User: How does this nanobody sit on its target, a putative bacterial Rrf2 family DNA-binding protein?

Target: MRLEITQRADLAVRALVVLHRAPTRLKSVDLAAALGTTAGFVPQVMGPLVREGWVRSVPGPTGGYEPVRDIDALNVLDVVEAVDGPTDSGRCVVADRPCAATEPCALHVAWGRARRELVTSLKTMSVGALAVTT

Starting nanobody: QVQLQESGGGLVQAGGSLRLSCAASGSTSSIGFMGWYRQAPGKEREFVAGILVGDLPLYADSVKGRFTISRDNDTVYLQMNSLKPEDTAVYYCAAASRGSSPYGGRLDYWGQGTQVTVSS

The two are predicted to dock like this:
Amino acid sequence: MRLEITQRADLAVRALVVLHRAPTRLKSVDLAAALGTTAGFVPQVMGPLVREGWVRSVPGPTGGYEPVRDIDALNVLDVVEAVDGPTDSGRCVVADRPCAATEPCALHVAWGRARRELVTSLKTMSVGALAVTT
Amino acid sequence: QVQLQESGGGLVQAGGSLRLSCAASGSTSSIGFMGWYRQAPGKEREFVAGILVGDLPLYADSVKGRFTISRDNDTVYLQMNSLKPEDTAVYYCAAASRGSSPYGGRLDYWGQGTQVTVSS
Repeated sequence: MRLEITQRADLAVRALVVLHRAPTRLKSVDLAAALGTTAGFVPQVMGPLVREGWVRSVPGPTGGYEPVRDIDALNVLDVVEAVDGPTDSGRCVVADRPCAATEPCALHVAWGRARRELVTSLKTMSVGALAVTT
Repeated sequence: QVQLQESGGGLVQAGGSLRLSCAASGSTSSIGFMGWYRQAPGKEREFVAGILVGDLPLYADSVKGRFTISRDNDTVYLQMNSLKPEDTAVYYCAAASRGSSPYGGRLDYWGQGTQVTVSS
């Protein structure tokens, strides 16, 4: 068992912080350099952010990635869920089955509490706040 | 608060070089971006070059290959080579705190500007 976000979700959060700090739109190579990843991987990181309407991909030699609107208010939970899907899958953590009301798994209560605390923390953490502290 | 102090402007012939300096003082650990903007008479202020956290240089397309930005502690330098008359402008040093976005030229701190004039 691991309490981690994926590499792609981590990079997506960091990409928003980088774009928030940038004076202009960034080309894939510049964004990759800032993230410590490859230019070829950048579209996979940015795809969910573009689909959500938080980032715009501008084609052509003067193009790149830019924030569509003020992204400093975006919370980390929404970004993680845009990339990795919802944190509450509706499935039991132990049995890997739908969490039925009549037969909850042995860890149902404990896992629910842990998930609630994680969700609360991520929901109260914004891109703008991360830009201050990192 | 951050204060920015520019130097190095002047008059130069086309093809020449100048080196601008911008020294930051005050709460410099709070800076997330430092860079140079320029404004020619009758034109809007435009981004020239800047440095992000981690010393990543960024350049406007119009100066790429001719200008080089670098940083030494809290001082940012702009080496301007192969200068053209269209580079004539007031050059401003600017900085944004880590929490502020400089996107679209919205920066927290500005220097007073230094004139660069390139004659033909």

Expert: It wraps around the target's His20 to Thr24 stretch. The binder's Phe33, Phe47 and Leu58 meet target Pro23, while CDR3 reaches from target Val132 and Thr134 across to Glu66 and Pro67. Numbering is sequential along each chain, not an antibody scheme. All structures and effects here come from comparing computed models, not from measurements.

User: What happens with binder arginine 98 to lysine, glycine 99 to tyrosine and serine 100 to aspartate?

Expert: Arg98 touches target Val132 and hydrogen-bonds to the Thr134 backbone, Gly99's backbone bonds to target His20, and Ser100 grazes that histidine. The variant scores far below the starting design. It has no reliable pose, so the contacts offer no explanation.

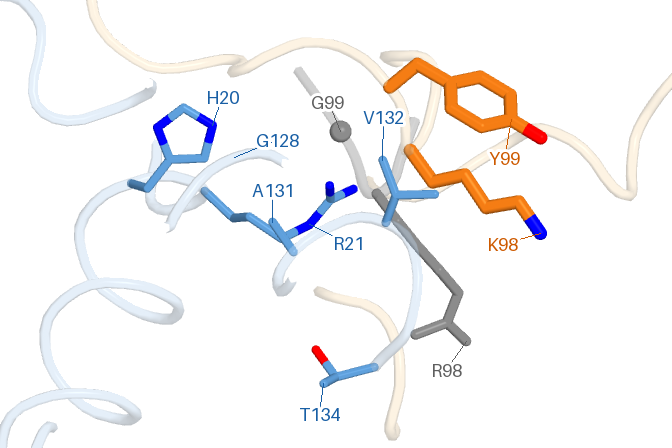
Arginine 98 to lysine and glycine 99 to tyrosine near target His20, Arg21 and Val132, with old side chains gray, new ones orange and target residues blue. The close-ups each come from a single predicted structure, whose polar contacts are dashed; a bond that most other predictions lack is treated as absent in the text.

User: And leucine 52 to isoleucine, leucine 58 to arginine and proline 102 to aspartate?

Expert: Leu52 touches target Ala22, Leu58 meets Pro23, Leu26 and Asp30, and Pro102 covers Arg21 through Pro23. The combination is predicted to be very harmful, leaving the starting design as the incumbent. No dependable pose emerges; two new charges may suit these packing sites poorly.

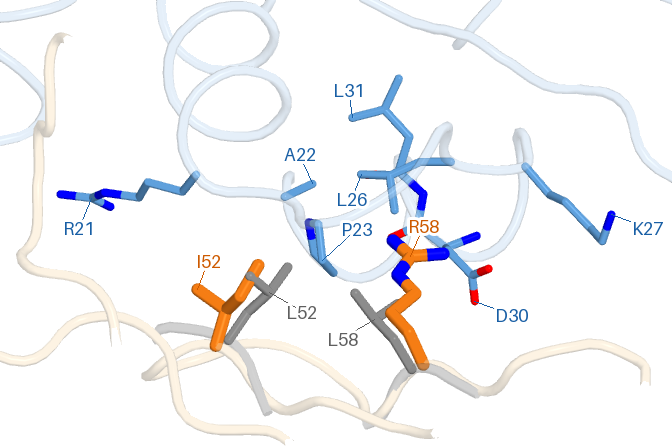
Leucine 58 to arginine and leucine 52 to isoleucine, overlaid on the earlier pose near target Ala22, Pro23 and Asp30.

User: What about phenylalanine 33 to leucine, proline 102 to alanine and tyrosine 103 to tryptophan?

Expert: Phe33 and Pro102 both touch target Pro23. Tyr103 lies against target Thr24, Glu66 and Pro67, hydrogen-bonding to Glu66 and the Ala22 backbone. This variant scores above the incumbent and replaces it. Leu33 and Ala102 retain Pro23, while Trp103 loses the Glu66 bond but adds target Pro23 and Arg25. Its broader ring may help, though the three mutations cannot be separated.

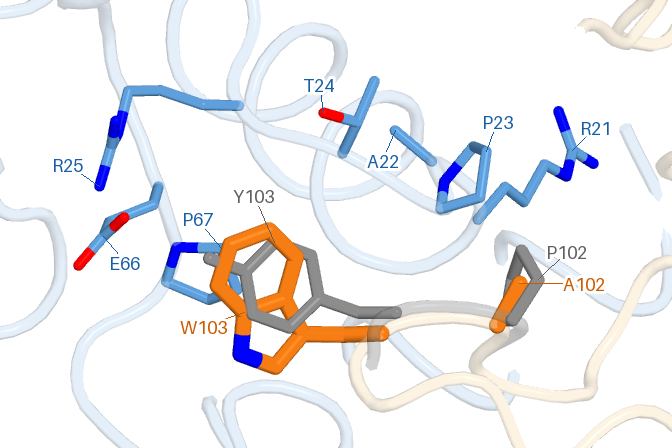
Tyrosine 103 to tryptophan and proline 102 to alanine beside target Pro23, Arg25 and Glu66.

User: How does leucine 52 to valine fare?

Expert: In the incumbent, this CDR2 leucine rests on target Arg21. The variant is predicted to bind more weakly, so leucine stays. Valine still reaches Arg21, but binder Leu58 trades target Pro23 for Ala22, suggesting that the shorter side chain shifts the neighboring packing.

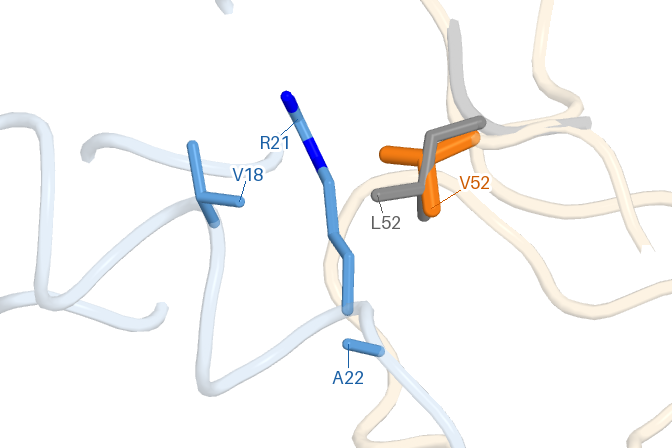
Leucine 52 to valine near target Val18, Arg21 and Ala22.

User: And glycine 104 to phenylalanine?

Expert: Gly104, in CDR3, has no consistent target contact. The mutation is predicted to be helpful and is carried forward. Phe104 lies against target Pro67, Val68 and Arg69, probably burying surface that glycine leaves uncovered.

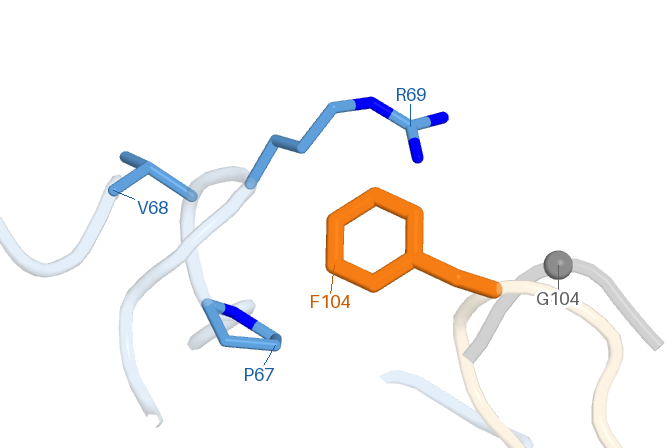
Glycine 104 to phenylalanine beside target Pro67, Val68 and Arg69.

User: What about leucine 56 to phenylalanine, serine 97 to leucine and glycine 99 to glutamine?

Expert: Leu56 now only brushes target Asp30, Ala33 and Ala34, Ser97 has no lasting contact, and Gly99's backbone bonds to target His20. Tighter binding is predicted, making this the incumbent. Phe56 settles onto those three helix residues, Gln99 exchanges the His20 bond for contact with target Val132, and Leu97 stays off the target. Either added contact could explain the gain.

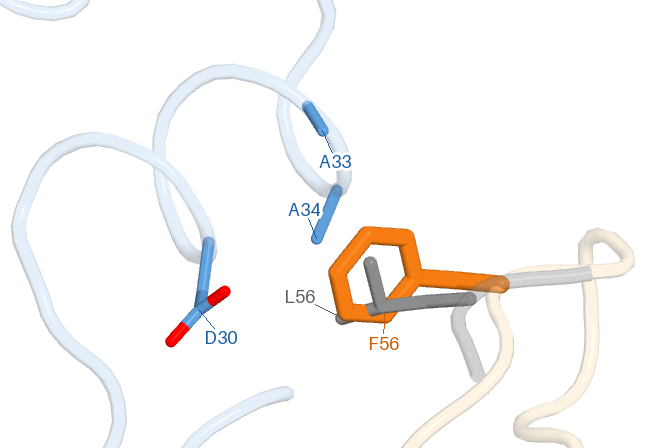
Leucine 56 to phenylalanine beside target Asp30, Ala33 and Ala34.

User: What does alanine 102 to leucine do?

Expert: Ala102 sits against target Pro23. Leucine scores far below it and is dropped. The model finds no convincing pose, perhaps because there is too little room for a longer side chain.

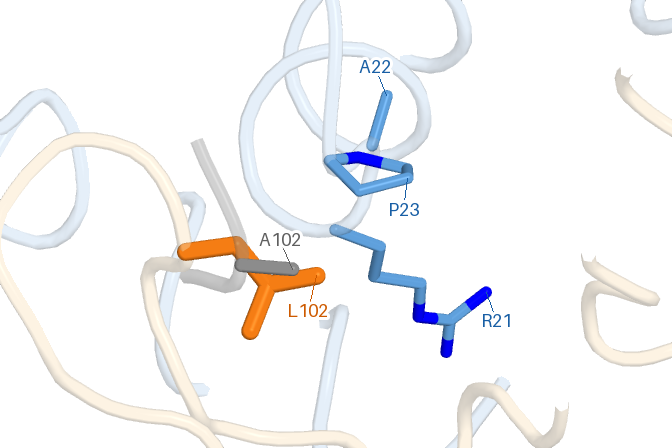
Alanine 102 to leucine near target Arg21, Ala22 and Pro23.

User: And leucine 33 to phenylalanine, valine 53 to threonine and arginine 98 to tryptophan?

Expert: Leu33 touches target Pro23 and Val53 touches target Arg21. Arg98 holds target Val132 and Thr134, and its backbone now bonds to Arg21. The variant is predicted to bind much more weakly, so the incumbent stands. Phe33 retains Pro23 and Thr53 hydrogen-bonds to Arg21. Trp98 touches all of arginine's partners but loses the Thr134 bond, one possible cause.

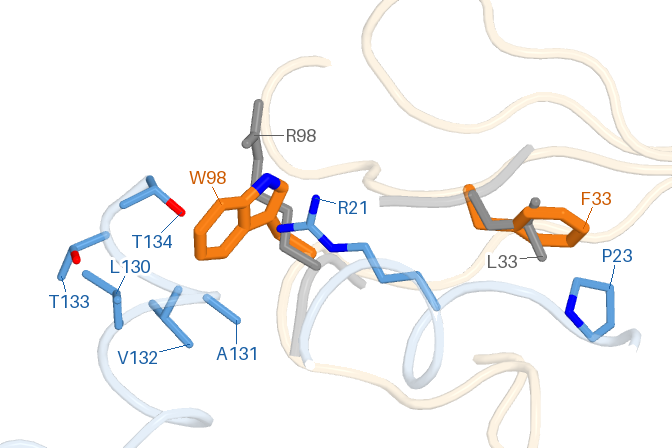
Arginine 98 to tryptophan and leucine 33 to phenylalanine near target Pro23, Val132 and Thr134.

User: How about arginine 98 to glutamate, tryptophan 103 to tyrosine and phenylalanine 104 to tyrosine?

Expert: Besides its contacts, Arg98 lies close to the like charge of target Arg21. Trp103 spans target Pro23 to Arg25, Glu66 and Pro67, while Phe104 now touches Pro67 and Arg69. This set scores well below the incumbent and is discarded. The tyrosines hydrogen-bond to target Glu66 and the Pro67 backbone, but Glu98 hardly reaches the target despite its opposite charge. Binder Phe56, Gln99 and Ser101 also lose contacts, suggesting a general loosening.

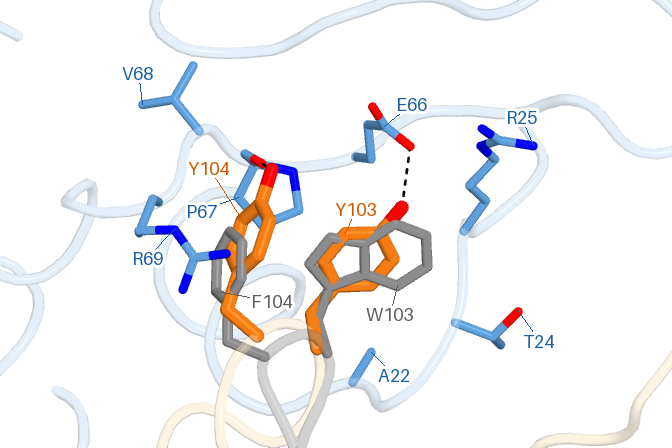
Tryptophan 103 and phenylalanine 104 to tyrosine beside target Glu66, Pro67 and Arg69.

User: And arginine 98 to serine, alanine 102 to valine and phenylalanine 104 to tyrosine?

Expert: The old residues touch target Val132 and Thr134, Pro23, and Pro67 and Arg69, respectively. A large drop in binding strength is predicted, and none is kept. Val102 and Tyr104 gain hydrogen bonds to the target backbone, but Ser98 retains only its Arg21 bond and binder Ser101 loses target His20. Those losses may outweigh the gains.

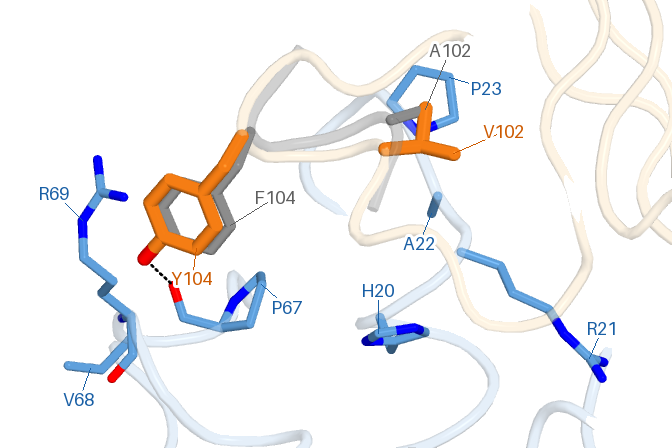
Phenylalanine 104 to tyrosine and alanine 102 to valine near target His20, Pro23 and Arg69.

User: What about arginine 98 to isoleucine alone?

Expert: Arg98 links target Arg21, Val132 and Thr134. The mutation is predicted to be strongly harmful, so arginine remains. Ile98 keeps the first two contacts but loses the Thr134 bond, and binder Gln99 leaves Val132. Arginine's long reach and hydrogen bonding apparently outweigh any repulsion from Arg21.

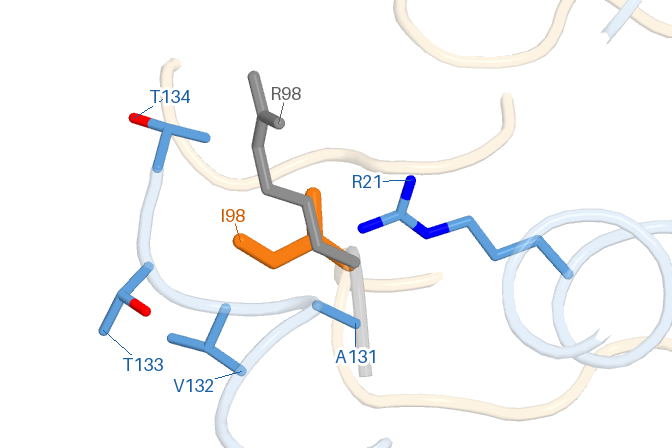
Arginine 98 to isoleucine near target Arg21, Val132 and Thr134.

User: And glycine 32 to phenylalanine, leucine 33 to tyrosine and serine 101 to valine?

Expert: Gly32 skims target Arg21, Leu33 touches target Pro23, and Ser101 rests on target His20, bonding to its backbone. The variant scores far below the incumbent, which stays. Its placement is uncertain, though crowding or the loss of serine's hydroxyl could contribute.

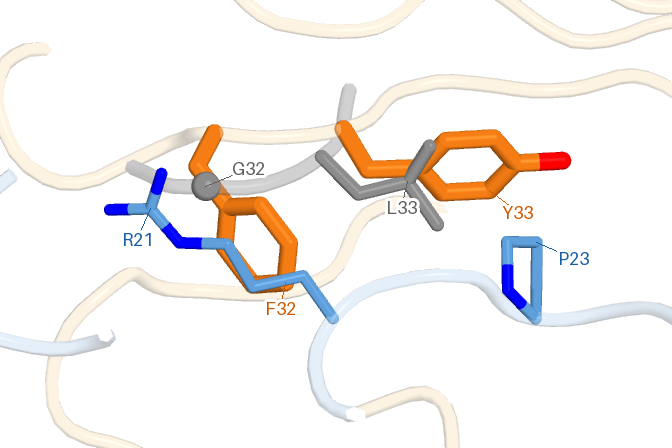
Leucine 33 to tyrosine and glycine 32 to phenylalanine near target Arg21 and Pro23.

User: How does tryptophan 103 to glutamine compare?

Expert: Trp103 bridges the target's Pro23 loop and its Glu66 and Pro67 strand. Glutamine is predicted to bind more weakly and is not adopted. It hydrogen-bonds to the target's Ala22 and Thr24 backbone but loses Arg25, Glu66 and Pro67, so broad coverage seems more valuable here.

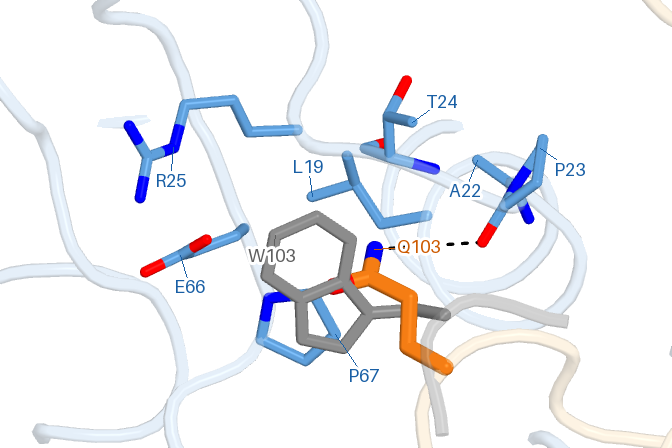
Tryptophan 103 to glutamine near target Ala22, Thr24 and Glu66.

User: What about glycine 32 to asparagine, leucine 33 to isoleucine and serine 100 to alanine?

Expert: Gly32 and Ser100 lightly touch target Arg21, Ser100 also grazes His20, and Leu33 meets target Pro23. Together the mutations are predicted to be very harmful, and the incumbent holds. Asn32 remains marginal and Ala100's backbone bonds to Arg21, but Ile33 loses Pro23 and the CDR2 contacts rearrange. That disturbed packing may be responsible.

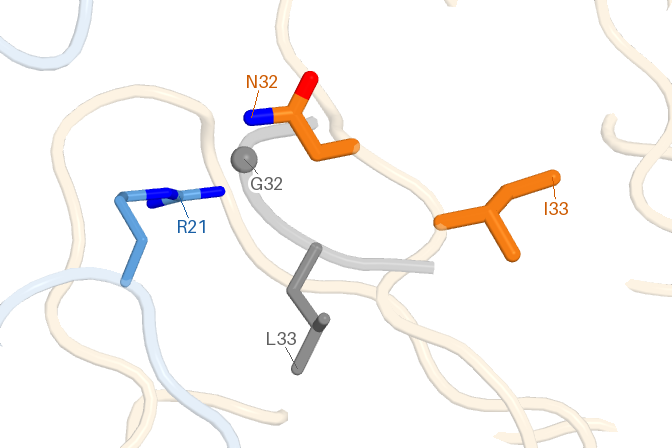
Leucine 33 to isoleucine and glycine 32 to asparagine near target Arg21, with the earlier binder overlaid on the new pose.

User: And serine 100 to proline, serine 101 to isoleucine and tryptophan 103 to isoleucine?

Expert: Ser100 brushes target His20 and Arg21, Ser101 bonds to the His20 backbone, and Trp103 bridges the target's loop and strand. This round scores far below the incumbent and is set aside. With no trustworthy pose, the cause is unclear, although both a hydroxyl bond and a broad ring are removed.

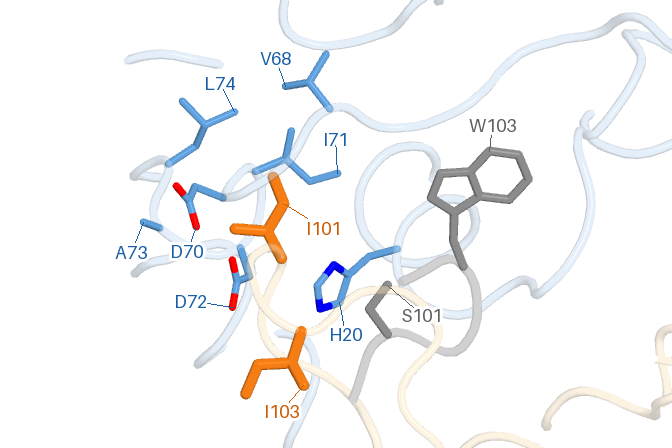
Tryptophan 103 and serine 101 to isoleucine, overlaid on the earlier pose near target His20, Val68 and Asp70.

User: Which design comes out best, and what does this target want?

Expert: The incumbent from round six scores far above the start, with a confidently modelled interface. It carries Leu33, Phe56, Leu97, Gln99, Ala102, Trp103 and Phe104.

Final nanobody: QVQLQESGGGLVQAGGSLRLSCAASGSTSSIGLMGWYRQAPGKEREFVAGILVGDFPLYADSVKGRFTISRDNDTVYLQMNSLKPEDTAVYYCAAALRQSSAWFGRLDYWGQGTQVTVSS

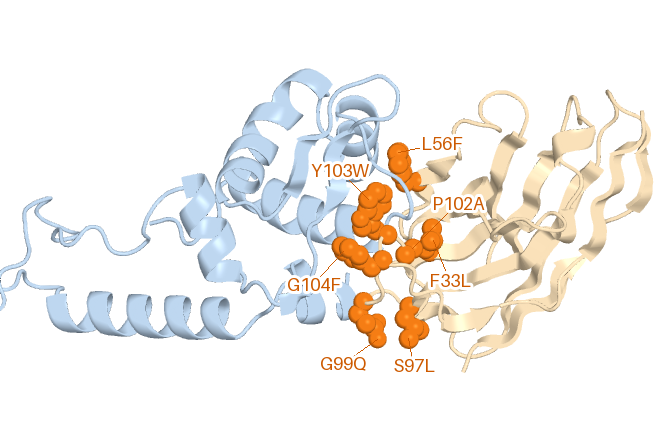
The final complex, with the target pale blue, the binder pale orange and the changed side chains as orange spheres.

The predictions favor nonpolar packing around target Arg21 to Thr24, supplied by binder Leu33, Phe47, Leu52, Val53, Leu58 and a small Ala102. Aromatic rings extend the interface, with binder Trp103 and Phe104 over the target's Glu66 to Arg69 region and Phe56 on its helix. Binder Arg98 and Ser101 provide hydrogen bonds to the target backbone at Thr134 and His20.

Single mutations argue against shortening binder Leu52, putting leucine at 102, swapping Trp103 for glutamine or replacing Arg98 with isoleucine. Every other replacement of Arg98, and each change at Gly32, Ser100 or Ser101, also scores poorly, but only alongside other mutations, so those warnings are less certain.